Designing a minibinder against a Sphingomonadales VOC family protein

The binder covers a largely hydrophobic surface on a VOC family protein from Sphingomonadales, made up of strands, neighboring loops and parts of helices. It is a 76-residue minibinder that meets this surface mainly through helices 1 and 3. All structures and binding effects described here are computed predictions, not measurements.

Target sequence: MSSVFGPIRQLGFMSRDIDRSMRHFVDTWGVGPWYVLRNLPVPMRYEGEQTDLVISIAMANCADLQLEIVVQHNDAPSLYRDALAKTPDLHVQHVAIWAEDPAAVEAGAREKGWQSVFETLSPPGRSVFVIHPDAPEVCIEISDRDPFKDAAREAIKQIASTWDGSEPVRDGLPDAPK

Starting binder: SSLSFKEVLRIINKFYQDNLGEAVETLEDVEKLFEKWVKENGYDLSPEDFDPILLQIFDALAPYMIAYYKIIVKNQ

The predicted pose of the binder on its target:
């Protein structure tokens, strides 16, 4: 099987209330613990223009699948703001793949008509979001295998596998190895 | 049935990962494939196991599976 994008590693949700959303996943479905980064200034490029977002991001795992909840606090133009304007309740906004060679994945996607519309401008690593006019419901984040991002990904996954339900919301990221 | 949220989500994720590239063009095609695949794999999965967010996740992954076939596989 030839795979331009590779396996889905993350579901990205948009939300208007990150704490309510995390608590709902914990209390209703036993998904956690959640690691939350609050009020991050994140420079992005959206449709060719720099935009300075202020977002909060929460991450948890269900086995091999990471669940991400994003809240945007400011009114900066973004793919996230446009998604919430269309669907204001908690919803899946993107699926993500974690690519060894994100530039090659992006190039292959462009050859098939995918358009790069939204991308990070600051470390760690790089993420680019692609859309396709023939698949308007689909947004794909191509994220790299940056060592810092990978360490966090693995730590969150491992902690989830043995979680006893205690301390369901945790500020920051788990301790990175080394 | 007795499946937890996390067990159902794991099954949904495995379905999409294992069947990426299958010839599906509509949501109905994905649903038929899912029902067949669930039966073939012996999962005891019923409609009562799907909280609304799980249905949303299924409905978000189905367009990705369709797009993968139609854009990546079928129309090289």
């Amino acid at each position: 099987m030839s795979s331009v994008f590779g396996p889905i590693r993350q579901l990205g949700f948009m939300s208007r209330d990150i704490d309510r959303s995390m608590r709902h996943f914990v209390d209703t479905w036993g998904v956690g613990p959640w690691y939350v980064l609050r009020n991050l200034p994140v420079p992005m490029r959206y449709e060719g223009e720099q935009t300075d977002l202020v977002i909060s991001i929460a991450m948890a795992n269900c086995a091999d699948l990471q669940l991400e909840i994003v809240v945007q606090h400011n009114d900066a133009p973004s793919l996230y703001r446009d998604a919430l304007a269309k669907t204001p309740d908690l919803h899946v906004q993107h699926v993500a793949i974690w690519a060894e060679d994100p530039a090659a994945v992006e190039a292959g996607a462009r050859e098939k008509g995918w358009q790069s519309v939204f991308e990070t401008l600051s470390p760690p690593g790089r993420s680019v979001f692609v859309i396709h006019p023939d698949a308007p419901e689909v947004c794909i984040e191509i994220s790299d295998r940056d060592p810092f991002k990978d360490a966090a990904r693995e730590a969150i996954k491992q902690i989830a596998s043995t979680w006893d339900g205690s301390e369901p919301v945790r500020d920051g990221l788990p301790d990175a190895p080394k | 049935s007795s499946l937890s949220f996390k067990e159902v989500l794991r099954i949904i994720n495995k379905f999409y990962q294992d069947n990426l590239g299958e010839a599906v063009e509509t949501l109905e095609d994905v649903e038929k494939l899912f029902e067949k695949w669930v039966k073939e794999n012996g999962y005891d999965l019923s409609p009562e196991d799907f909280d609304p967010i799980l249905l949303q996740i299924f409905d978000a992954l189905a367009p990705y599976m369709i797009a993968y076939y139609k854009i990546i596989v079928k129309n090289q």

Each trial mutates the parent, meaning the best binder so far, and is compared with it.

1. How does L9V + A67P affect binding strength? In helix 1, L9 rests against target C62, L65 and L67; in helix 3, A67 touches target W114. Result: Predicted binding strength falls sharply, and the parent stays. No reliable bound arrangement emerges. Proline may disrupt helix 3, and valine may leave a gap, but their effects cannot be separated.

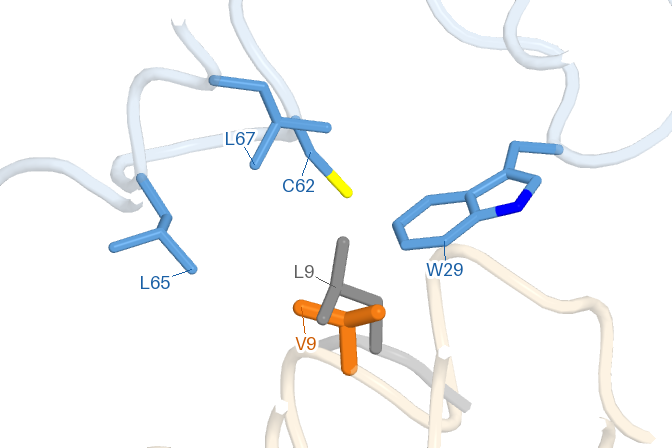
L9V beside target W29, C62, L65 and L67, with the old side chain gray, the new one orange and target residues blue. Throughout, dashed lines are the polar contacts of just the one model drawn; a bond that most other predictions lack is treated as absent in the text.

2. Does N13Y gain or lose affinity? N13, in helix 1, touches target L65. Result: It gains predicted affinity and becomes the parent. Tyrosine keeps that contact and adds a hydrogen bond to the backbone of target I8. Its longer reach probably lets it pack and bond at once.

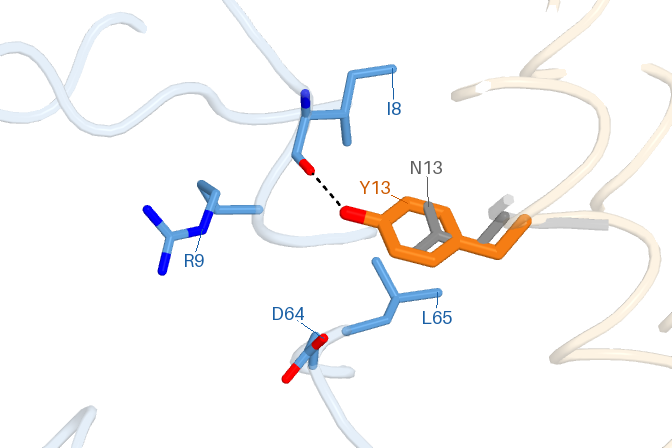
N13Y with target I8, R9, D64 and L65.

3. Is I71R tolerated without loss of affinity? I71, in helix 3, lies against target K112, W114 and H132. Result: No, much of the predicted affinity is lost, and the mutation is dropped. The binder cannot be placed with confidence. Arginine may fit poorly against the rings while bringing positive charge near the target lysine.

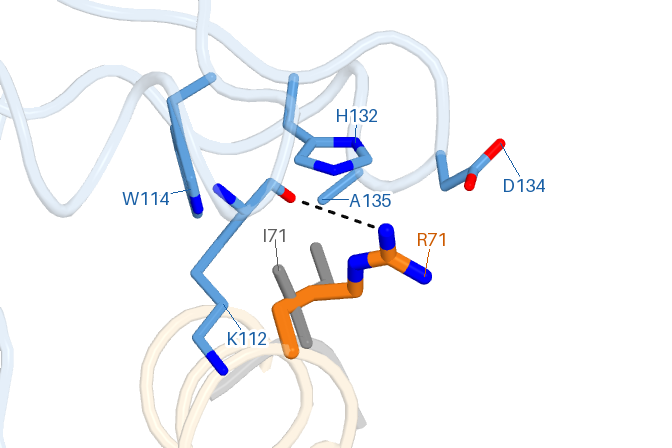
I71R with target K112, W114 and H132.

4. What does L9Y do to binding? The parent's L9 contacts target C62 and L65. Result: It greatly weakens predicted binding, so leucine stays. No dependable complex is modelled. The site may lack room for a rigid ring with a polar tip.

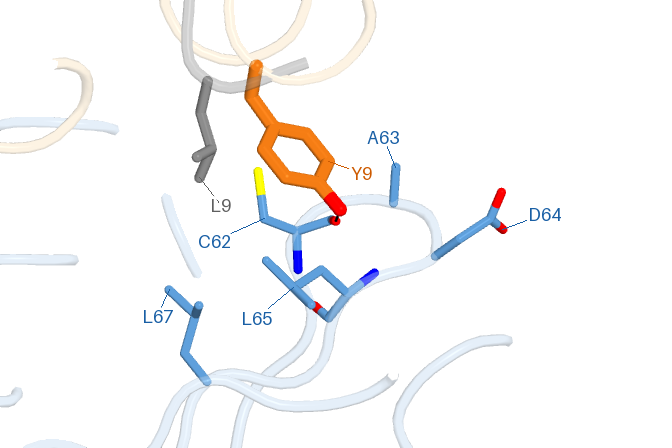
L9Y with target C62, L65 and L67.

5. Would you estimate that K6T strengthens, weakens or preserves binding? K6, in helix 1, hydrogen-bonds to the backbone of target G30 and touches target G30, V31 and C62. Result: Preserves it, by this prediction, and the parent is unchanged. Threonine retains only target C62, while binder Q56 adds packing against target V92. The lysine's hydrogen bond appears dispensable.

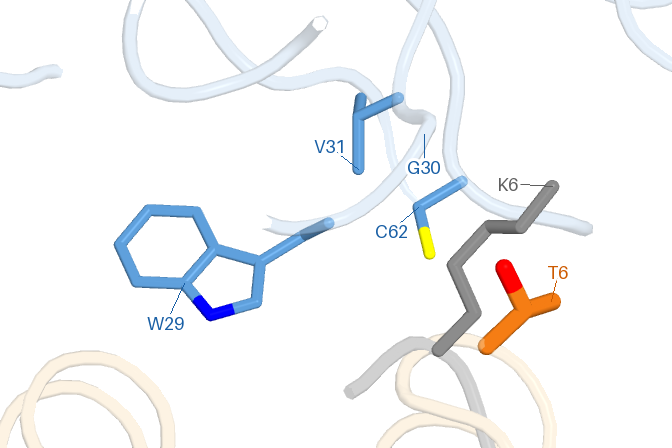
K6T with target G30, V31 and C62.

6. True or false: Y64F + I72Y changes binding very little? In helix 3, Y64 contacts target I8, V95 and I140, and I72 contacts target V4, F5 and K112. Result: False; predicted binding improves, and both mutations carry forward. Those contacts persist, F64 adds target F5, and Y72 hydrogen-bonds to target W114. Binder Y68 also bonds to the backbone of target V4. Removing a hydroxyl from hydrophobic surroundings may help, as may the new bonds; neither mutation is tested alone.

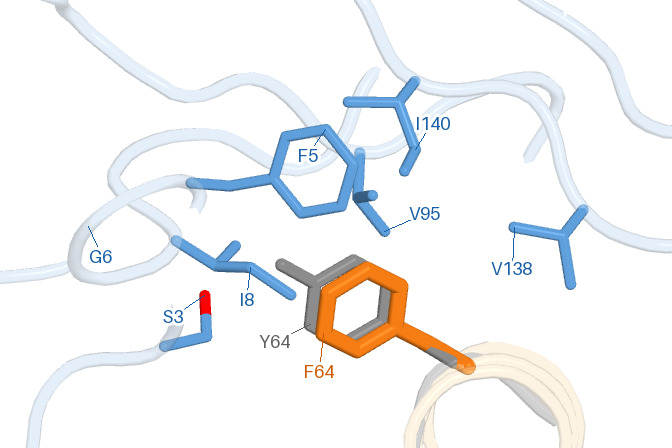
Y64F with target F5, I8, V95 and I140.

7. What is the impact of I57L + F64W on binding strength? I57, in helix 3, meets target L11 and F13; F64 meets target F5, I8, V95 and I140. Result: Predicted binding strength drops steeply, and the pair is discarded. L57 loses target F13, W64 trades target F5 and V95 for V138, and binder Y16 leaves target I8. Altered branching or an oversized ring could spoil the fit, although both positions remain hydrophobic.

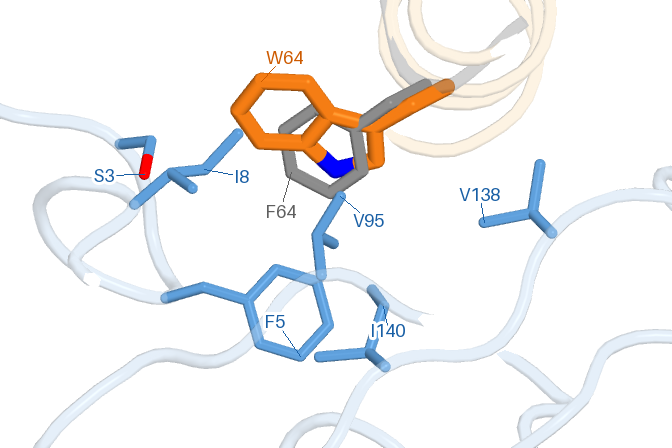
F64W with target F5, I8, V95, V138 and I140.

8. Does K6E + I71V gain or lose affinity? K6 contacts target G30, V31 and C62, while I71 contacts target K112, W114 and H132. Result: It loses a great deal of predicted affinity, so the parent stands. E6 keeps only target C62, and V71 loses target W114. Binder F5 gains target C62, but binder Y68 loses its bond to target V4. Since K6T sheds the same position 6 contacts harmlessly, the shorter valine is a plausible but unproven cause.

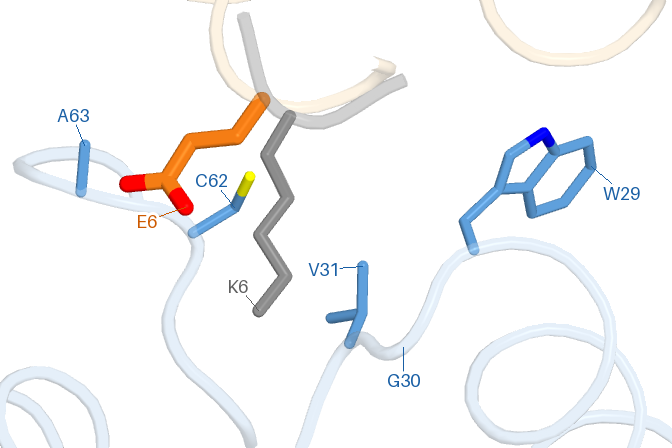
K6E with target G30, V31, C62 and A63.

9. Is K6E + P63N tolerated without loss of affinity? K6 still contacts target G30, V31 and C62; P63, in helix 3, touches target E137. Result: Yes, and predicted affinity even improves, making this the parent. E6 touches target C62 and A63, and N63 keeps target E137. Binder F5 and Y13 gain target C62 and D64 respectively, and binder Y16 bonds to the backbone of target I8. Binder Y68 loses its bond to target V4, and I71 loses target K112. Replacing proline may relax the helix, though neither mutation can be credited alone.

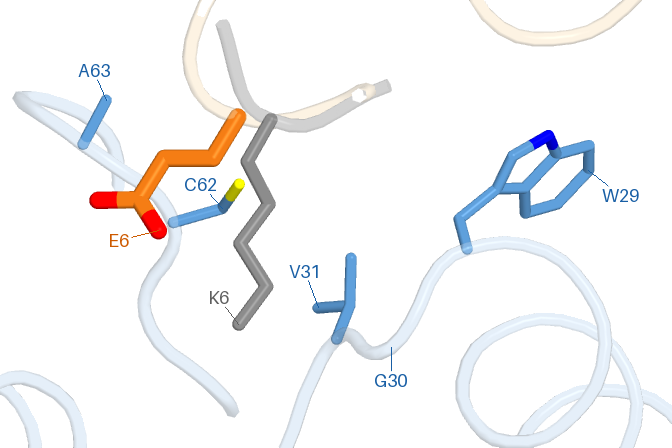
K6E with target W29, G30, V31, C62 and A63.

10. What does R10M + Q17I do to binding? In helix 1, R10 touches target A63, and Q17 only grazes target M1 and P7. Result: Nothing notable; predicted binding holds steady, and the parent stays. M10 adds target C62 and L65, while I17 just brushes target P7. Binder F5, E6 and Y13 lose target C62, A63 and D64 respectively, perhaps offsetting the new packing.

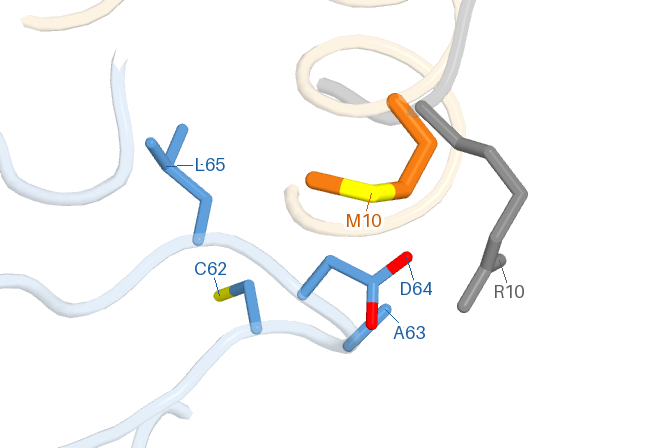
R10M with target C62, A63, D64 and L65.

11. Would you expect I53T to strengthen, weaken or preserve binding? I53, in helix 3, sits among target F13, F25, W29 and L90. Result: Binding is predicted to be preserved, and the mutation is not adopted. Threonine keeps only target F25 and W29. The contacts do not explain why the lost packing costs so little.

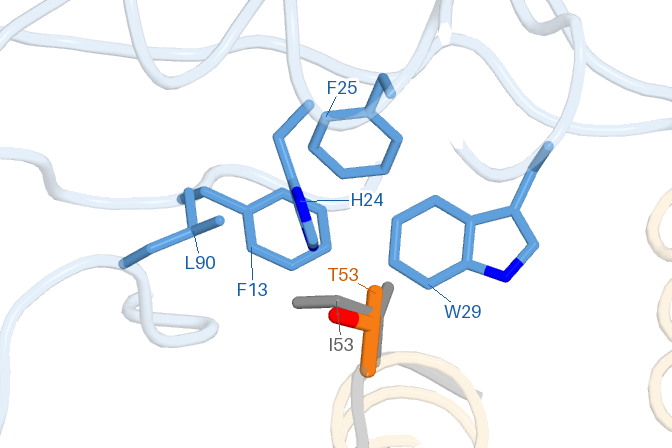
I53T with target F13, F25, W29 and L90.

12. True or false: Y16F + F64K changes binding very little? Y16, in helix 1, touches target I8 and bonds to its backbone; F64 contacts target S3, F5, I8 and I140. Result: False; predicted binding deteriorates, and the parent remains. F16 makes no lasting contact, and K64 lies against target F5, I8 and V95, with neighboring contacts reshuffled. Either the missing hydrogen bond or a charge in hydrophobic surroundings could be responsible.

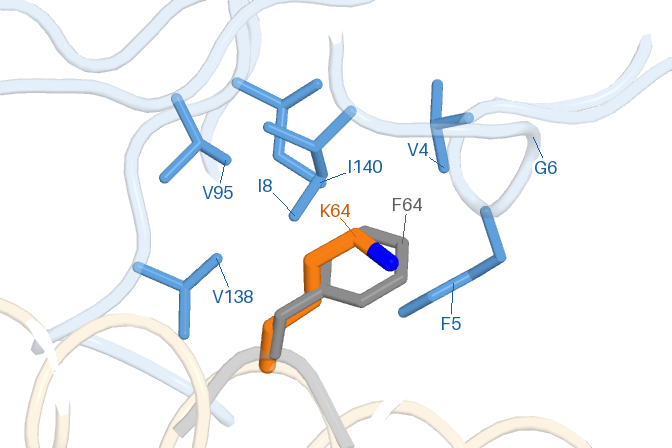
F64K with target F5, I8, V95 and I140.

13. How does Y16F alone affect binding strength? It removes the hydroxyl that bonds to the backbone of target I8. Result: Predicted binding strength is essentially unaffected, and the parent is kept. F16 again has no stable contact, and binder I53 loses target F13. The bond seems optional, which points to F64K as the likely liability in trial 12.

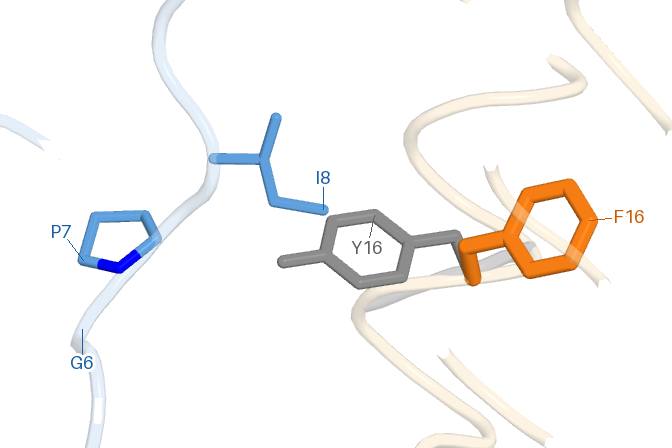
Y16F with target G6, P7 and I8.

14. Does Y16M + Q76E gain or lose affinity? Y16 contacts target I8, while Q76, at the binder's tail, scarcely reaches target K112. Result: Neither; predicted affinity is conserved, and the parent stays. M16 touches target I8 without the hydrogen bond, binder Y13 adds packing there, and E76 forms a salt bridge with target K112. A charge pair at a potentially mobile chain end may be worth little.

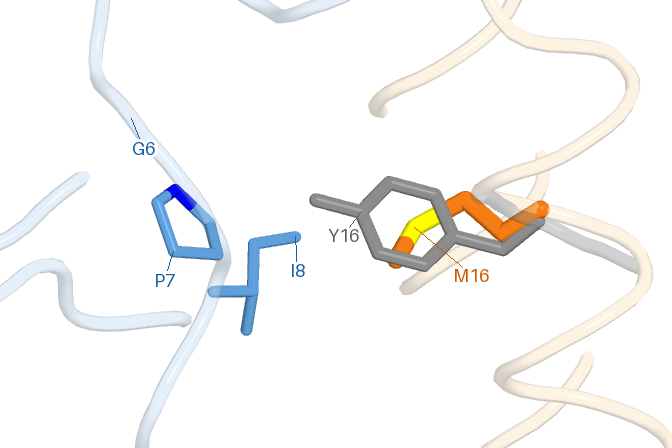
Y16M with target G6, P7 and I8.

15. Is F64L tolerated without loss of affinity? F64 rests against target S3, F5, I8 and I140. Result: Yes, with predicted affinity about unchanged, though it does not replace the parent. Leucine contacts target I8, V95, V138 and I140, while binder Y16 loses its bond to target I8. A suitably sized hydrophobic side chain apparently suffices without a ring.

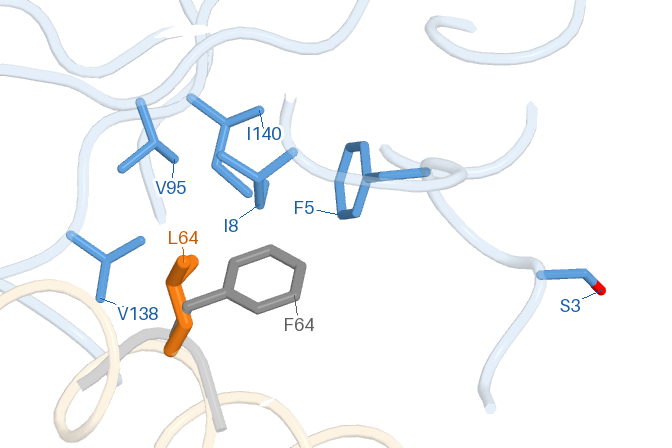
F64L with target I8, V95, V138 and I140.

16. What does F5M + L9I do to binding? In helix 1, binder F5 touches target W29, V31 and C62, and L9 touches target C62 and L65. Result: Very little; predicted binding holds, and the parent is retained. M5 keeps only target W29, and I9 meets target W29 and C62. Binder L54 and I57 gain packing against target W29 as binder D51 loses it. The hydrophobic contacts seem able to redistribute.

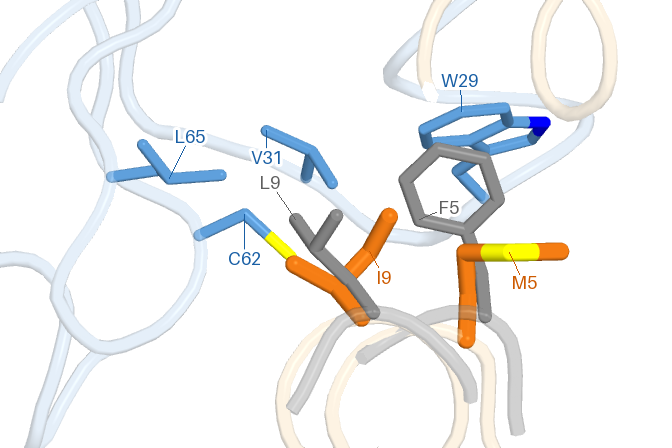
F5M + L9I with target W29, V31, C62 and L65.

The best design overall comes from trial 9. It carries K6E + N13Y + P63N + Y64F + I72Y and is predicted to bind far better than the starting binder.

Final binder: SSLSFEEVLRIIYKFYQDNLGEAVETLEDVEKLFEKWVKENGYDLSPEDFDPILLQIFDALANFMIAYYKIYVKNQ

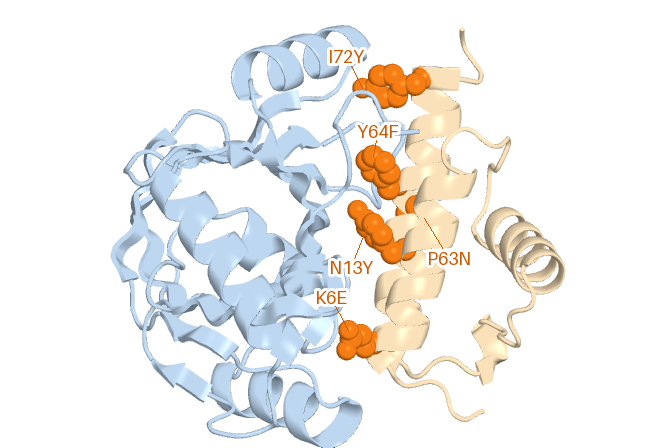
The final complex, with the target pale blue, the binder pale orange and side chains that differ from the start as orange spheres.

On helix 1, the predictions favor hydrophobic residues at binder positions 5 and 9, facing target W29, C62 and L65. They also favor tyrosine at 13, which reaches the backbone of target I8 and is the only improvement traced to a single mutation.

On helix 3, they favor phenylalanine or leucine at 64 against target I8 and I140, and keeping isoleucine at 57 and 71, against target F13 and W114 respectively. Tyrosine at 72 and asparagine at 63, like glutamate at 6, are supported only as members of pairs. Binder positions 6, 10, 16, 17, 53 and 76 appear more forgiving.

The predictions argue against tyrosine at 9, arginine at 71 and probably lysine at 64. They also disfavor the pairs containing proline at 67, tryptophan at 64 or valine at 71. Above all, they favor side chains sized to fit the target's hydrophobic patches, with charges kept out of them.